# Substitutions in a minibinder against a DUF7716 domain-containing protein

The target was a DUF7716 domain-containing protein from Actinomycetes.

Target sequence: MQSTLAEVLRTAAVLPWDHALYVSAGAGALTEETPVLVWDVDDVVDDGSDLPAAARALGYEYLIGIQDVRGVVENARAQRPAPTIADLLAALRYYVAHDAFISWR

Starting minibinder: SIEAFKKAAKEQKKIVKKEVKNGKYDNMTDEEVQNYLMPKIRKKYPGLSPYFQHRLAVRVAKYIKKLKEEKEKAKQ

The predicted pose of the binder on its target:
């Protein structure tokens, strides 16, 4: 399933638990408009790439699992009751960069 | 590596087969099972990449799901 990072952040609670986000290897900084593939992390081609066929075709690589995205969103909501999509993106970018939840204290 | 991932998957499948038989996961959704497994896998297999750790958790959670379904069918 192709989507945007904003849509994933908006709908994280209902995305499949066994899926991950894949983004272009050359994507640079993540934005709300960043194209993402949402796919089963264990549904990979049997050719040694260890990527879904769709991710390989797009030149995409693994970014983060859906459960970790949900954890980021839940942690952000625990700190701000109504975080904006920009807030959630900042929290996600921090998590990807630091392997830790952002703190807004 | 893929070789380390395959070895870990075999090891974890043996462990969880006994745990399923003993009812450890009976009251857990698939999502709860994966969330339970992730920190344990990260701790046990720190040499696996984040990708392989996640893929391992998903594979093992799906295996638990299969075993729970087989256990339920055997009761009928």
């Amino acid at each position: 399933m192709q989507s945007t990072l904003a849509e994933v952040l908006r709908t994280a609670a209902v995305l499949p638990w066994d899926h991950a986000l894949y983004v272009s290897a050359g994507a640079g900084a993540l934005t709300e408009e960043t194209p993402v593939l949402v796919w089963d992390v264990d549904d990979v081609v049997d050719d040694g790439s260890d990527l879904p066929a769709a991710a390989r075709a797009l030149g995409y690589e693994y970014l983060i699992g859906i459960q970790d995205v949900r954890g980021v969103v839940e942690n952000a909501r625990a700190q701000r009751p109504a975080p904006t999509i920009a807030d959630l993106l900042a929290a996600l970018r921090y998590y990807v960069a630091h392997d830790a939840f952002i703190s807004w204290r | 590596s893929i070789e380390a991932f395959k070895k870990a998957a075999k090891e974890q499948k043996k462990i969880v087969k006994k745990e399923v038989k003993n009812g450890k996961y009976d009251n857990m959704t698939d999502e709860e099972v994966q969330n339970y497994l992730m920190p344990k896998i990260r701790k046990k297999y720190p040499g696996l990449s984040p990708y392989f750790q996640h893929r391992l958790a998903v594979r093992v959670a799906k295996y638990i799901k299969k075993l729970k379904e087989e256990k339920e069918k055997a009761k009928q």

All structures and binding outcomes described here were computed, not measured.

## D30→N, R59→M and K62→E

The first mutant combined D30→N, R59→M and K62→E, and the modelled interaction became far weaker. On the binder's third helix, R59 had formed a salt bridge with target D42, and K62 with target D18 and D40. The mutant could not be placed reliably, but removing one positive charge and reversing another probably suited this acidic surface poorly.

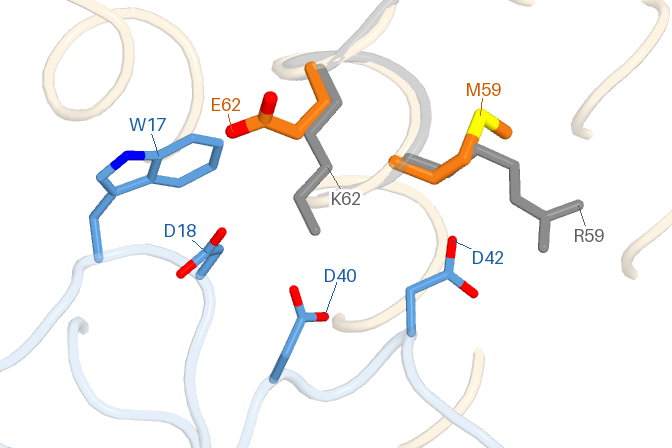
K62→E and R59→M are overlaid on the earlier pose, with old side chains gray, new ones orange, and target W17, D18, D40 and D42 blue. Throughout, dashed lines are the polar contacts of just the one model drawn; the description keeps to bonds found in a majority of the models.

## I2→L, R42→V and F52→N

Predicted binding weakened with I2→L, R42→V and F52→N. Valine on the second helix could not keep the arginine's salt bridge to target D68, and asparagine only grazed target D50, where phenylalanine had packed. New contacts from the first helix, L2 with target G48 and K6 with target D46, apparently did not compensate.

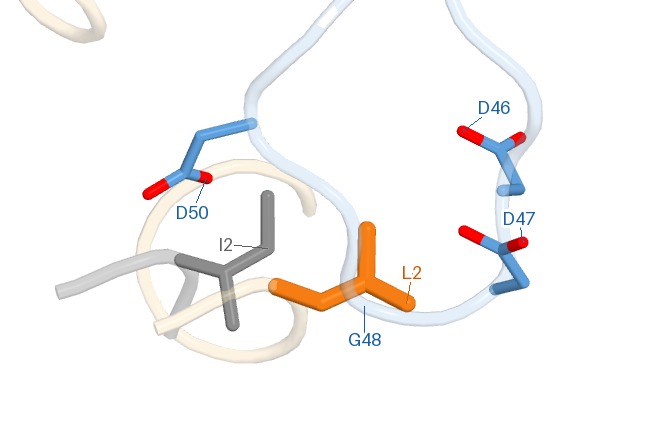
I2→L is shown with target D46, D47, G48 and D50.

## R55→E, R59→Y and K62→Y

Together, R55→E, R59→Y and K62→Y weakened the modelled interaction. These three positions lost their salt bridges to target D18, D40, D42 and D50, and the binder adopted a different pose, with its Y59 hydrogen bonded to target D99. The third helix's positive charges had probably helped set the original orientation.

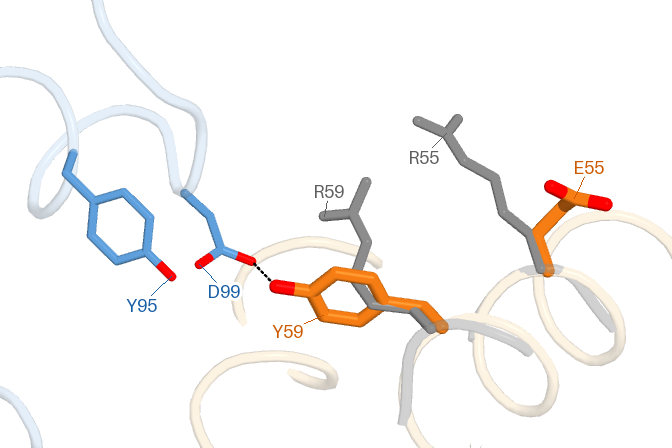
R55→E and R59→Y appear with target Y95 and D99, the old binder superposed on the new pose.

## E31→I and F52→H

With E31→I and F52→H, the modelled interaction grew stronger, and both were carried forward. Isoleucine stayed against target W17 but gave up a hydrogen bond to target Q67 and a salt bridge to target R70, while binder N35 picked up a bond to that glutamine. Histidine kept a ring against target D50 and added a hydrogen bond to it, a plausible source of the gain, although neither substitution was tested alone.

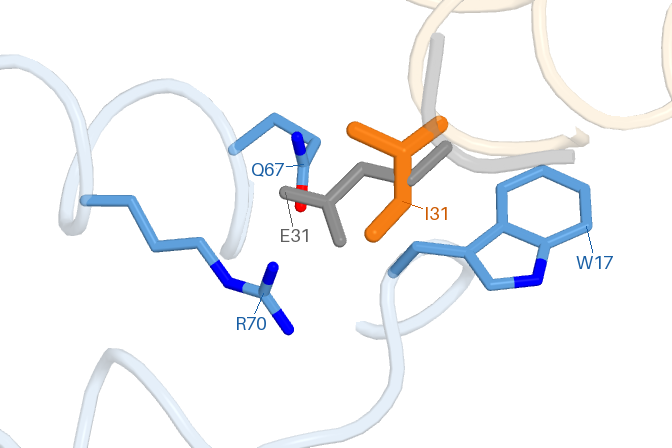
E31→I is shown beside target W17, Q67 and R70.

## Y51→V, R55→K and K62→H

The mutant carrying Y51→V, R55→K and K62→H was predicted to bind far more weakly than the best design so far, and had no dependable pose. Binder Y51 had lain against target Y22, V41, D50 and Y62 and hydrogen bonded to the aspartate's backbone. Valine lacks both that reach and the hydroxyl, though disturbing the salt bridges of binder R55 and K62 may have mattered as much.

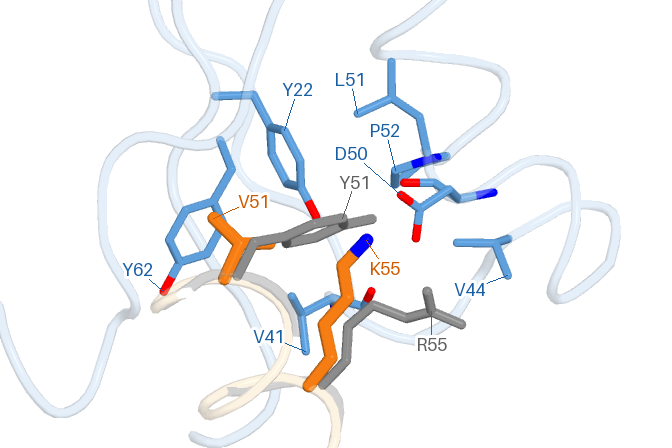
Y51→V and R55→K are overlaid on the earlier pose, near target Y22, V41, D50 and Y62.

## D30→R and A61→S

D30→R with A61→S made the computed interaction much weaker. Both original residues had touched target W17, one from the second helix and one from the third. Arginine paired with target D18 instead, serine made no lasting contact, and binder I31 also left the tryptophan. A new salt bridge seemed a poor exchange for that packing.

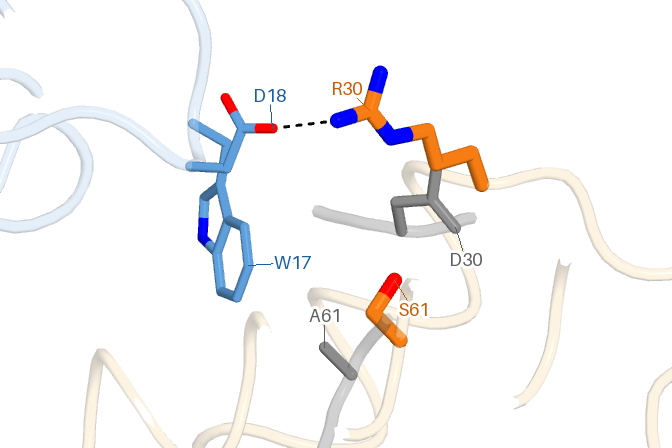
D30→R and A61→S are drawn with target W17 and D18.

## I31→E, Q34→F and R59→K

The combination of I31→E, Q34→F and R59→K strengthened the modelled interaction and became the best design so far. The restored glutamate recovered its bonds to target Q67 and R70. Phenylalanine lay against target W17 and Q67 as glutamine had, and lysine kept the salt bridge to target D42 while losing one to target D47. The recovered polar contacts may have helped, but the three contributions could not be separated.

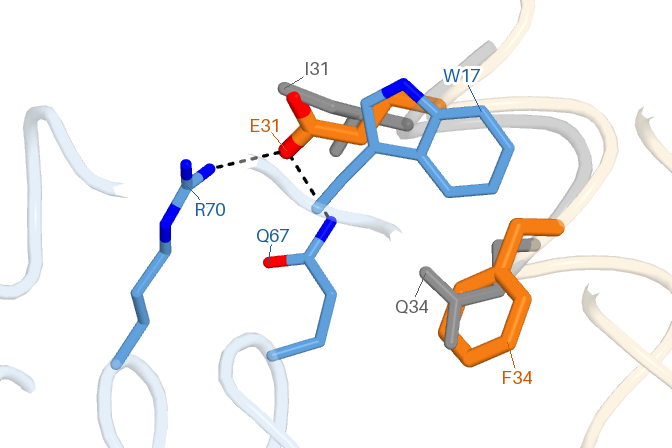
I31→E and Q34→F appear beside target W17, Q67 and R70.

## D30→L and A61→M

Predicted binding fell sharply with D30→L and A61→M. Both hydrophobic side chains still touched target W17, but binder K62 lost its salt bridge to target D18, and binder E31 its packing against target Q67. Extra bulk around the tryptophan may have displaced these neighbours.

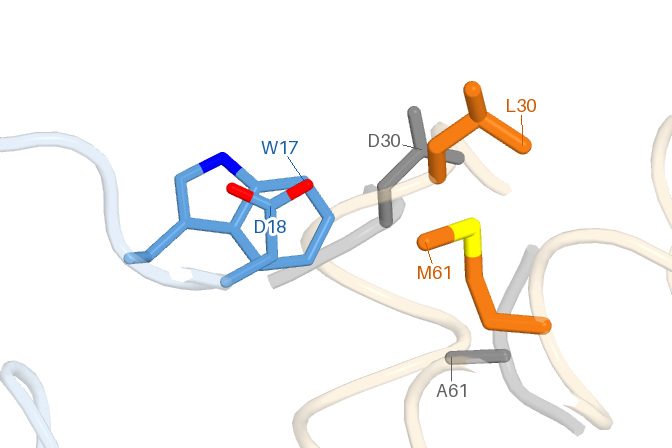
A61→M and D30→L are shown with target W17 and D18.

## F34→Q and H54→R

F34→Q and H54→R gave a stronger modelled interaction, and both were kept. Glutamine added a hydrogen bond to the backbone of target W17, which a phenylalanine side chain cannot offer. Arginine preserved the histidine's packing against target V41, Y62 and G65, and traded a hydrogen bond to that tyrosine for a salt bridge with target D68. Either new bond could have contributed.

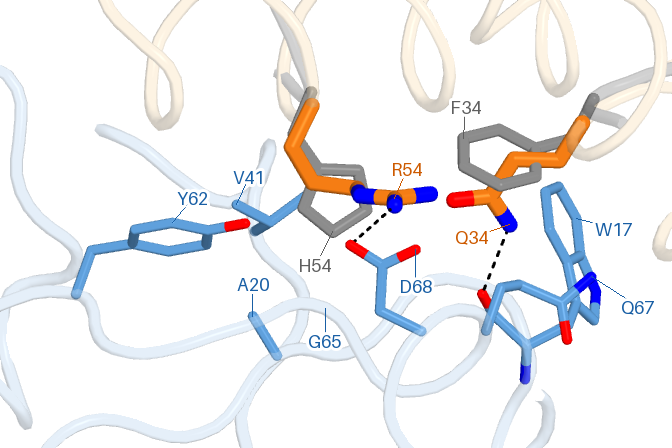
H54→R and F34→Q are drawn with target W17, V41, Y62, G65, Q67 and D68.

## Q34→Y, R54→D and K62→H

The modelled interaction was essentially unchanged by Q34→Y, R54→D and K62→H, which were not adopted. Tyrosine kept the packing against target W17 and Q67. Aspartate lost the bridge to target D68 but hydrogen bonded to target Y62, and histidine replaced two salt bridges with a hydrogen bond to target D18. These replacements may have cushioned the losses, though the contacts did not fully explain such tolerance of a large charge change.

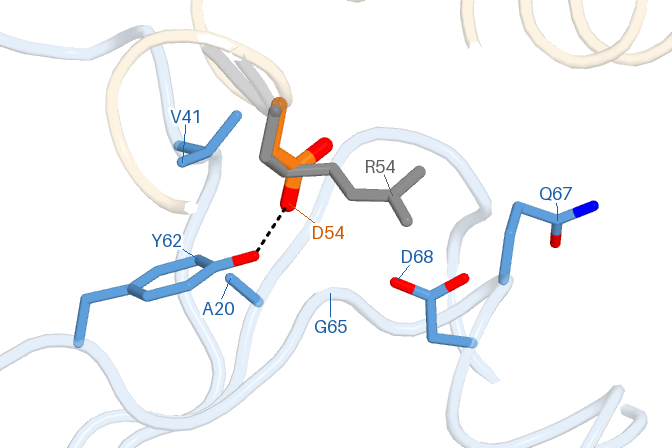
R54→D appears with target V41, Y62, G65 and D68.

## Y51→I, R54→H and K62→Q

A far weaker predicted interaction followed from Y51→I, R54→H and K62→Q, with no trustworthy pose. Histidine had occupied position 54 in earlier well-placed designs, so suspicion fell more on the other two substitutions. Isoleucine could not reproduce the tyrosine's ring and hydroxyl, nor glutamine the lysine's salt bridges to target D18 and D40.

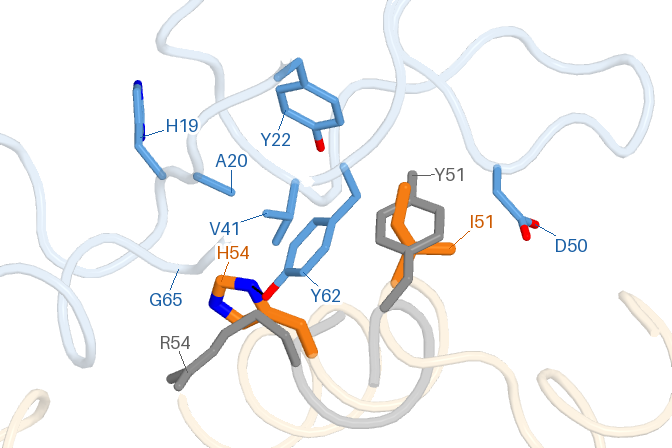
Y51→I and R54→H are shown near target Y22, V41, D50, Y62 and G65.

## N35→P and R55→Y

Introducing N35→P and R55→Y weakened the modelled interaction greatly. Tyrosine found hydrogen bonds to target Y22 and the backbone of target D50, but the arginine's salt bridges were gone. The pose shifted, separating binder E31 from target R70 and binder Q34 from target W17. Proline may also have strained the second helix.

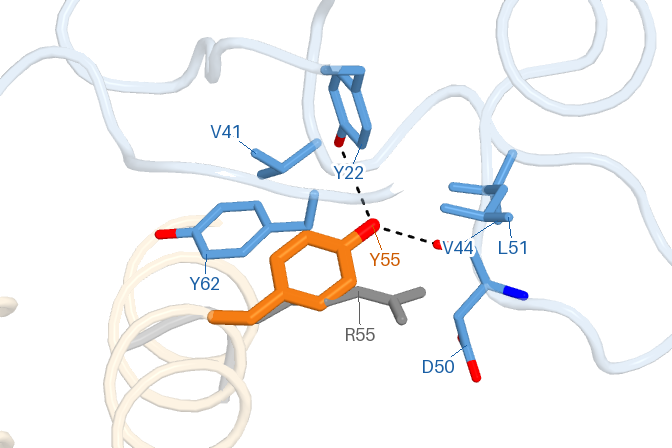
R55→Y appears with target Y22, V41, D50 and Y62, the old binder superposed on the new pose.

## N35→L and V58→I

The pair N35→L and V58→I left predicted binding much weaker. Each added packing, leucine against target Q67 and isoleucine against target W17. However, binder Q34 lost its hydrogen bond to the tryptophan's backbone and its packing against target Q67, suggesting that the new side chains crowded an already fitted patch.

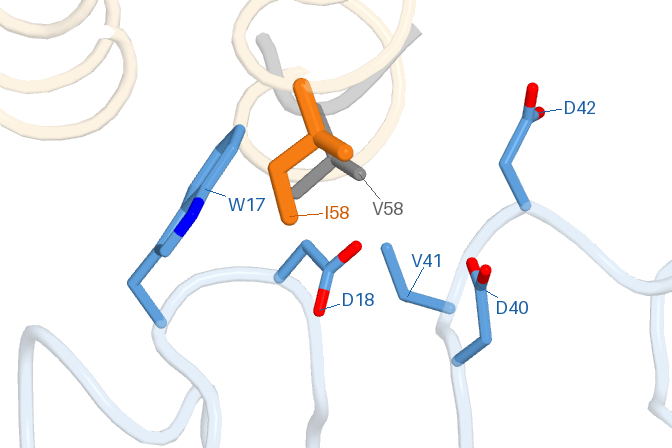
V58→I is drawn among target W17, D18, D40, V41 and D42.

## E31→Q and K62→N

The computed interaction was far weaker after E31→Q and K62→N, and no pose was convincing. Neutral amides replaced the charges that had paired with target R70 and with target D18 and D40. Each position had tolerated an uncharged residue in another mutant, so the cost may have come from losing both charges or from these particular replacements.

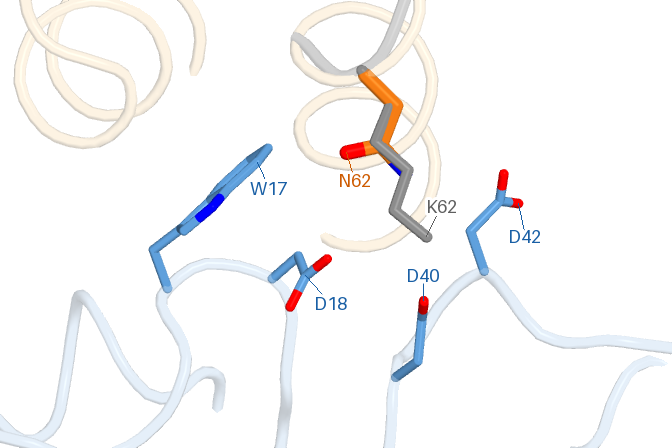
K62→N is overlaid on the earlier pose beside target W17, D18, D40 and D42.

## D30→N, E31→A and R42→L

D30→N, E31→A and R42→L, all on the second helix, greatly weakened the modelled interaction and left the binder's placement uncertain. In the best design so far, D30 touched target W17, E31 paired with target R70, and R42 now paired with target D99. Losing both salt bridges may have loosened this helix, although D30→N had also appeared in another much weaker mutant.

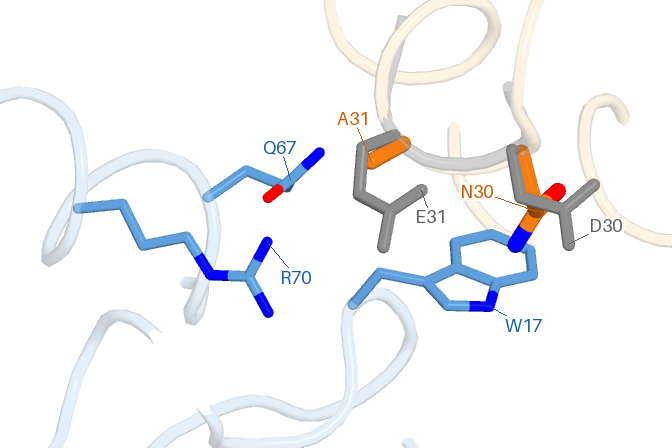
E31→A and D30→N are overlaid on the earlier pose with target W17, Q67 and R70.

## D30→P and A61→L

With D30→P and A61→L, predicted binding became far weaker. No reliable pose emerged to show what replaced the two contacts with target W17. Proline could have disturbed the binder's backbone, and leucine may have been too large for the space alanine occupied.

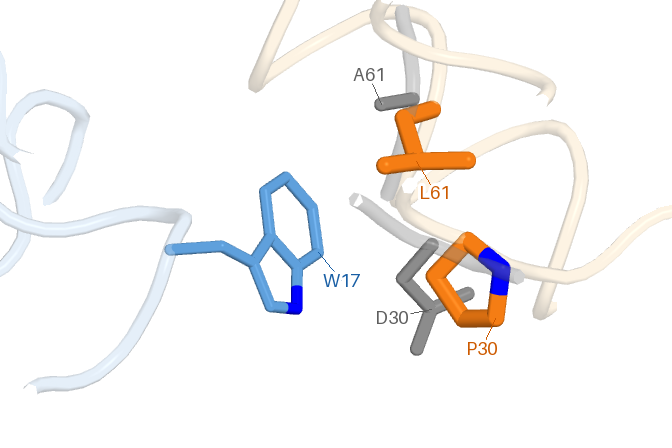
A61→L and D30→P are shown with target W17.

## E31→D and R55→L

E31→D and R55→L produced a much weaker modelled interaction. The shorter aspartate retained the glutamate's contacts with target Q67 and R70. Leucine still lay against target V41 and D42 but could not form salt bridges with target D42 and D50, making that loss the likelier cause, even though binder K62 gained a bridge to target D42.

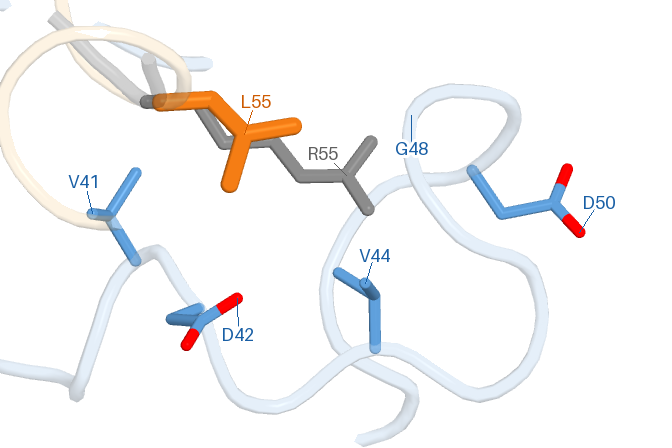
R55→L is drawn with target V41, D42, V44, G48 and D50.

## The best design and what the predictions favored

The best design overall came from the F34→Q and H54→R mutant: SIEAFKKAAKEQKKIVKKEVKNGKYDNMTDEEVQNYLMPKIRKKYPGLSPYHQRRLAVKVAKYIKKLKEEKEKAKQ

Its modelled interaction was far stronger than that of the starting design, and its interface was predicted with confidence. Because positions 31 and 34 had reverted, it differed from the start only by F52→H, H54→R and R59→K, all on the third helix.

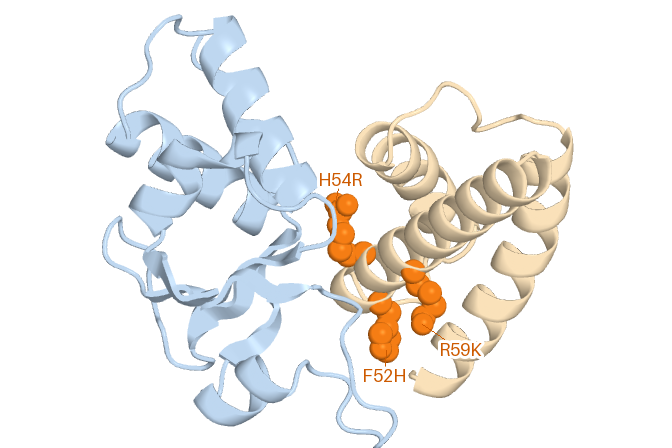
The whole complex is shown with the target pale blue, the binder pale orange and side chains that differ from the start as orange spheres.

The predictions favored a basic third helix facing the target's aspartates, with R55 bridging target D42 and D50, K59 meeting target D42, and K62 meeting target D18 and D40. They also favored tyrosine at binder position 51, for broad packing and a backbone hydrogen bond, and histidine at 52 as a partner for target D50. Binder R54 reached target D68, although aspartate there was tolerated alongside binder Y34 and H62.

Around target W17, Q67 and R70, the predictions favored a close fit over added bulk: D30, an acidic residue at 31 and a hydrogen-bonding Q34 on the binder's second helix, with compact V58 and A61 on its third. Binder R42 supplied a further salt bridge.

The changes to avoid were stripping several salt bridges without replacement contacts, adding aliphatic bulk near target W17, and putting proline in the second helix. Every mutant that replaced binder D30, R42, Y51, R55 or A61 was predicted to bind more weakly, though none of those positions was changed on its own.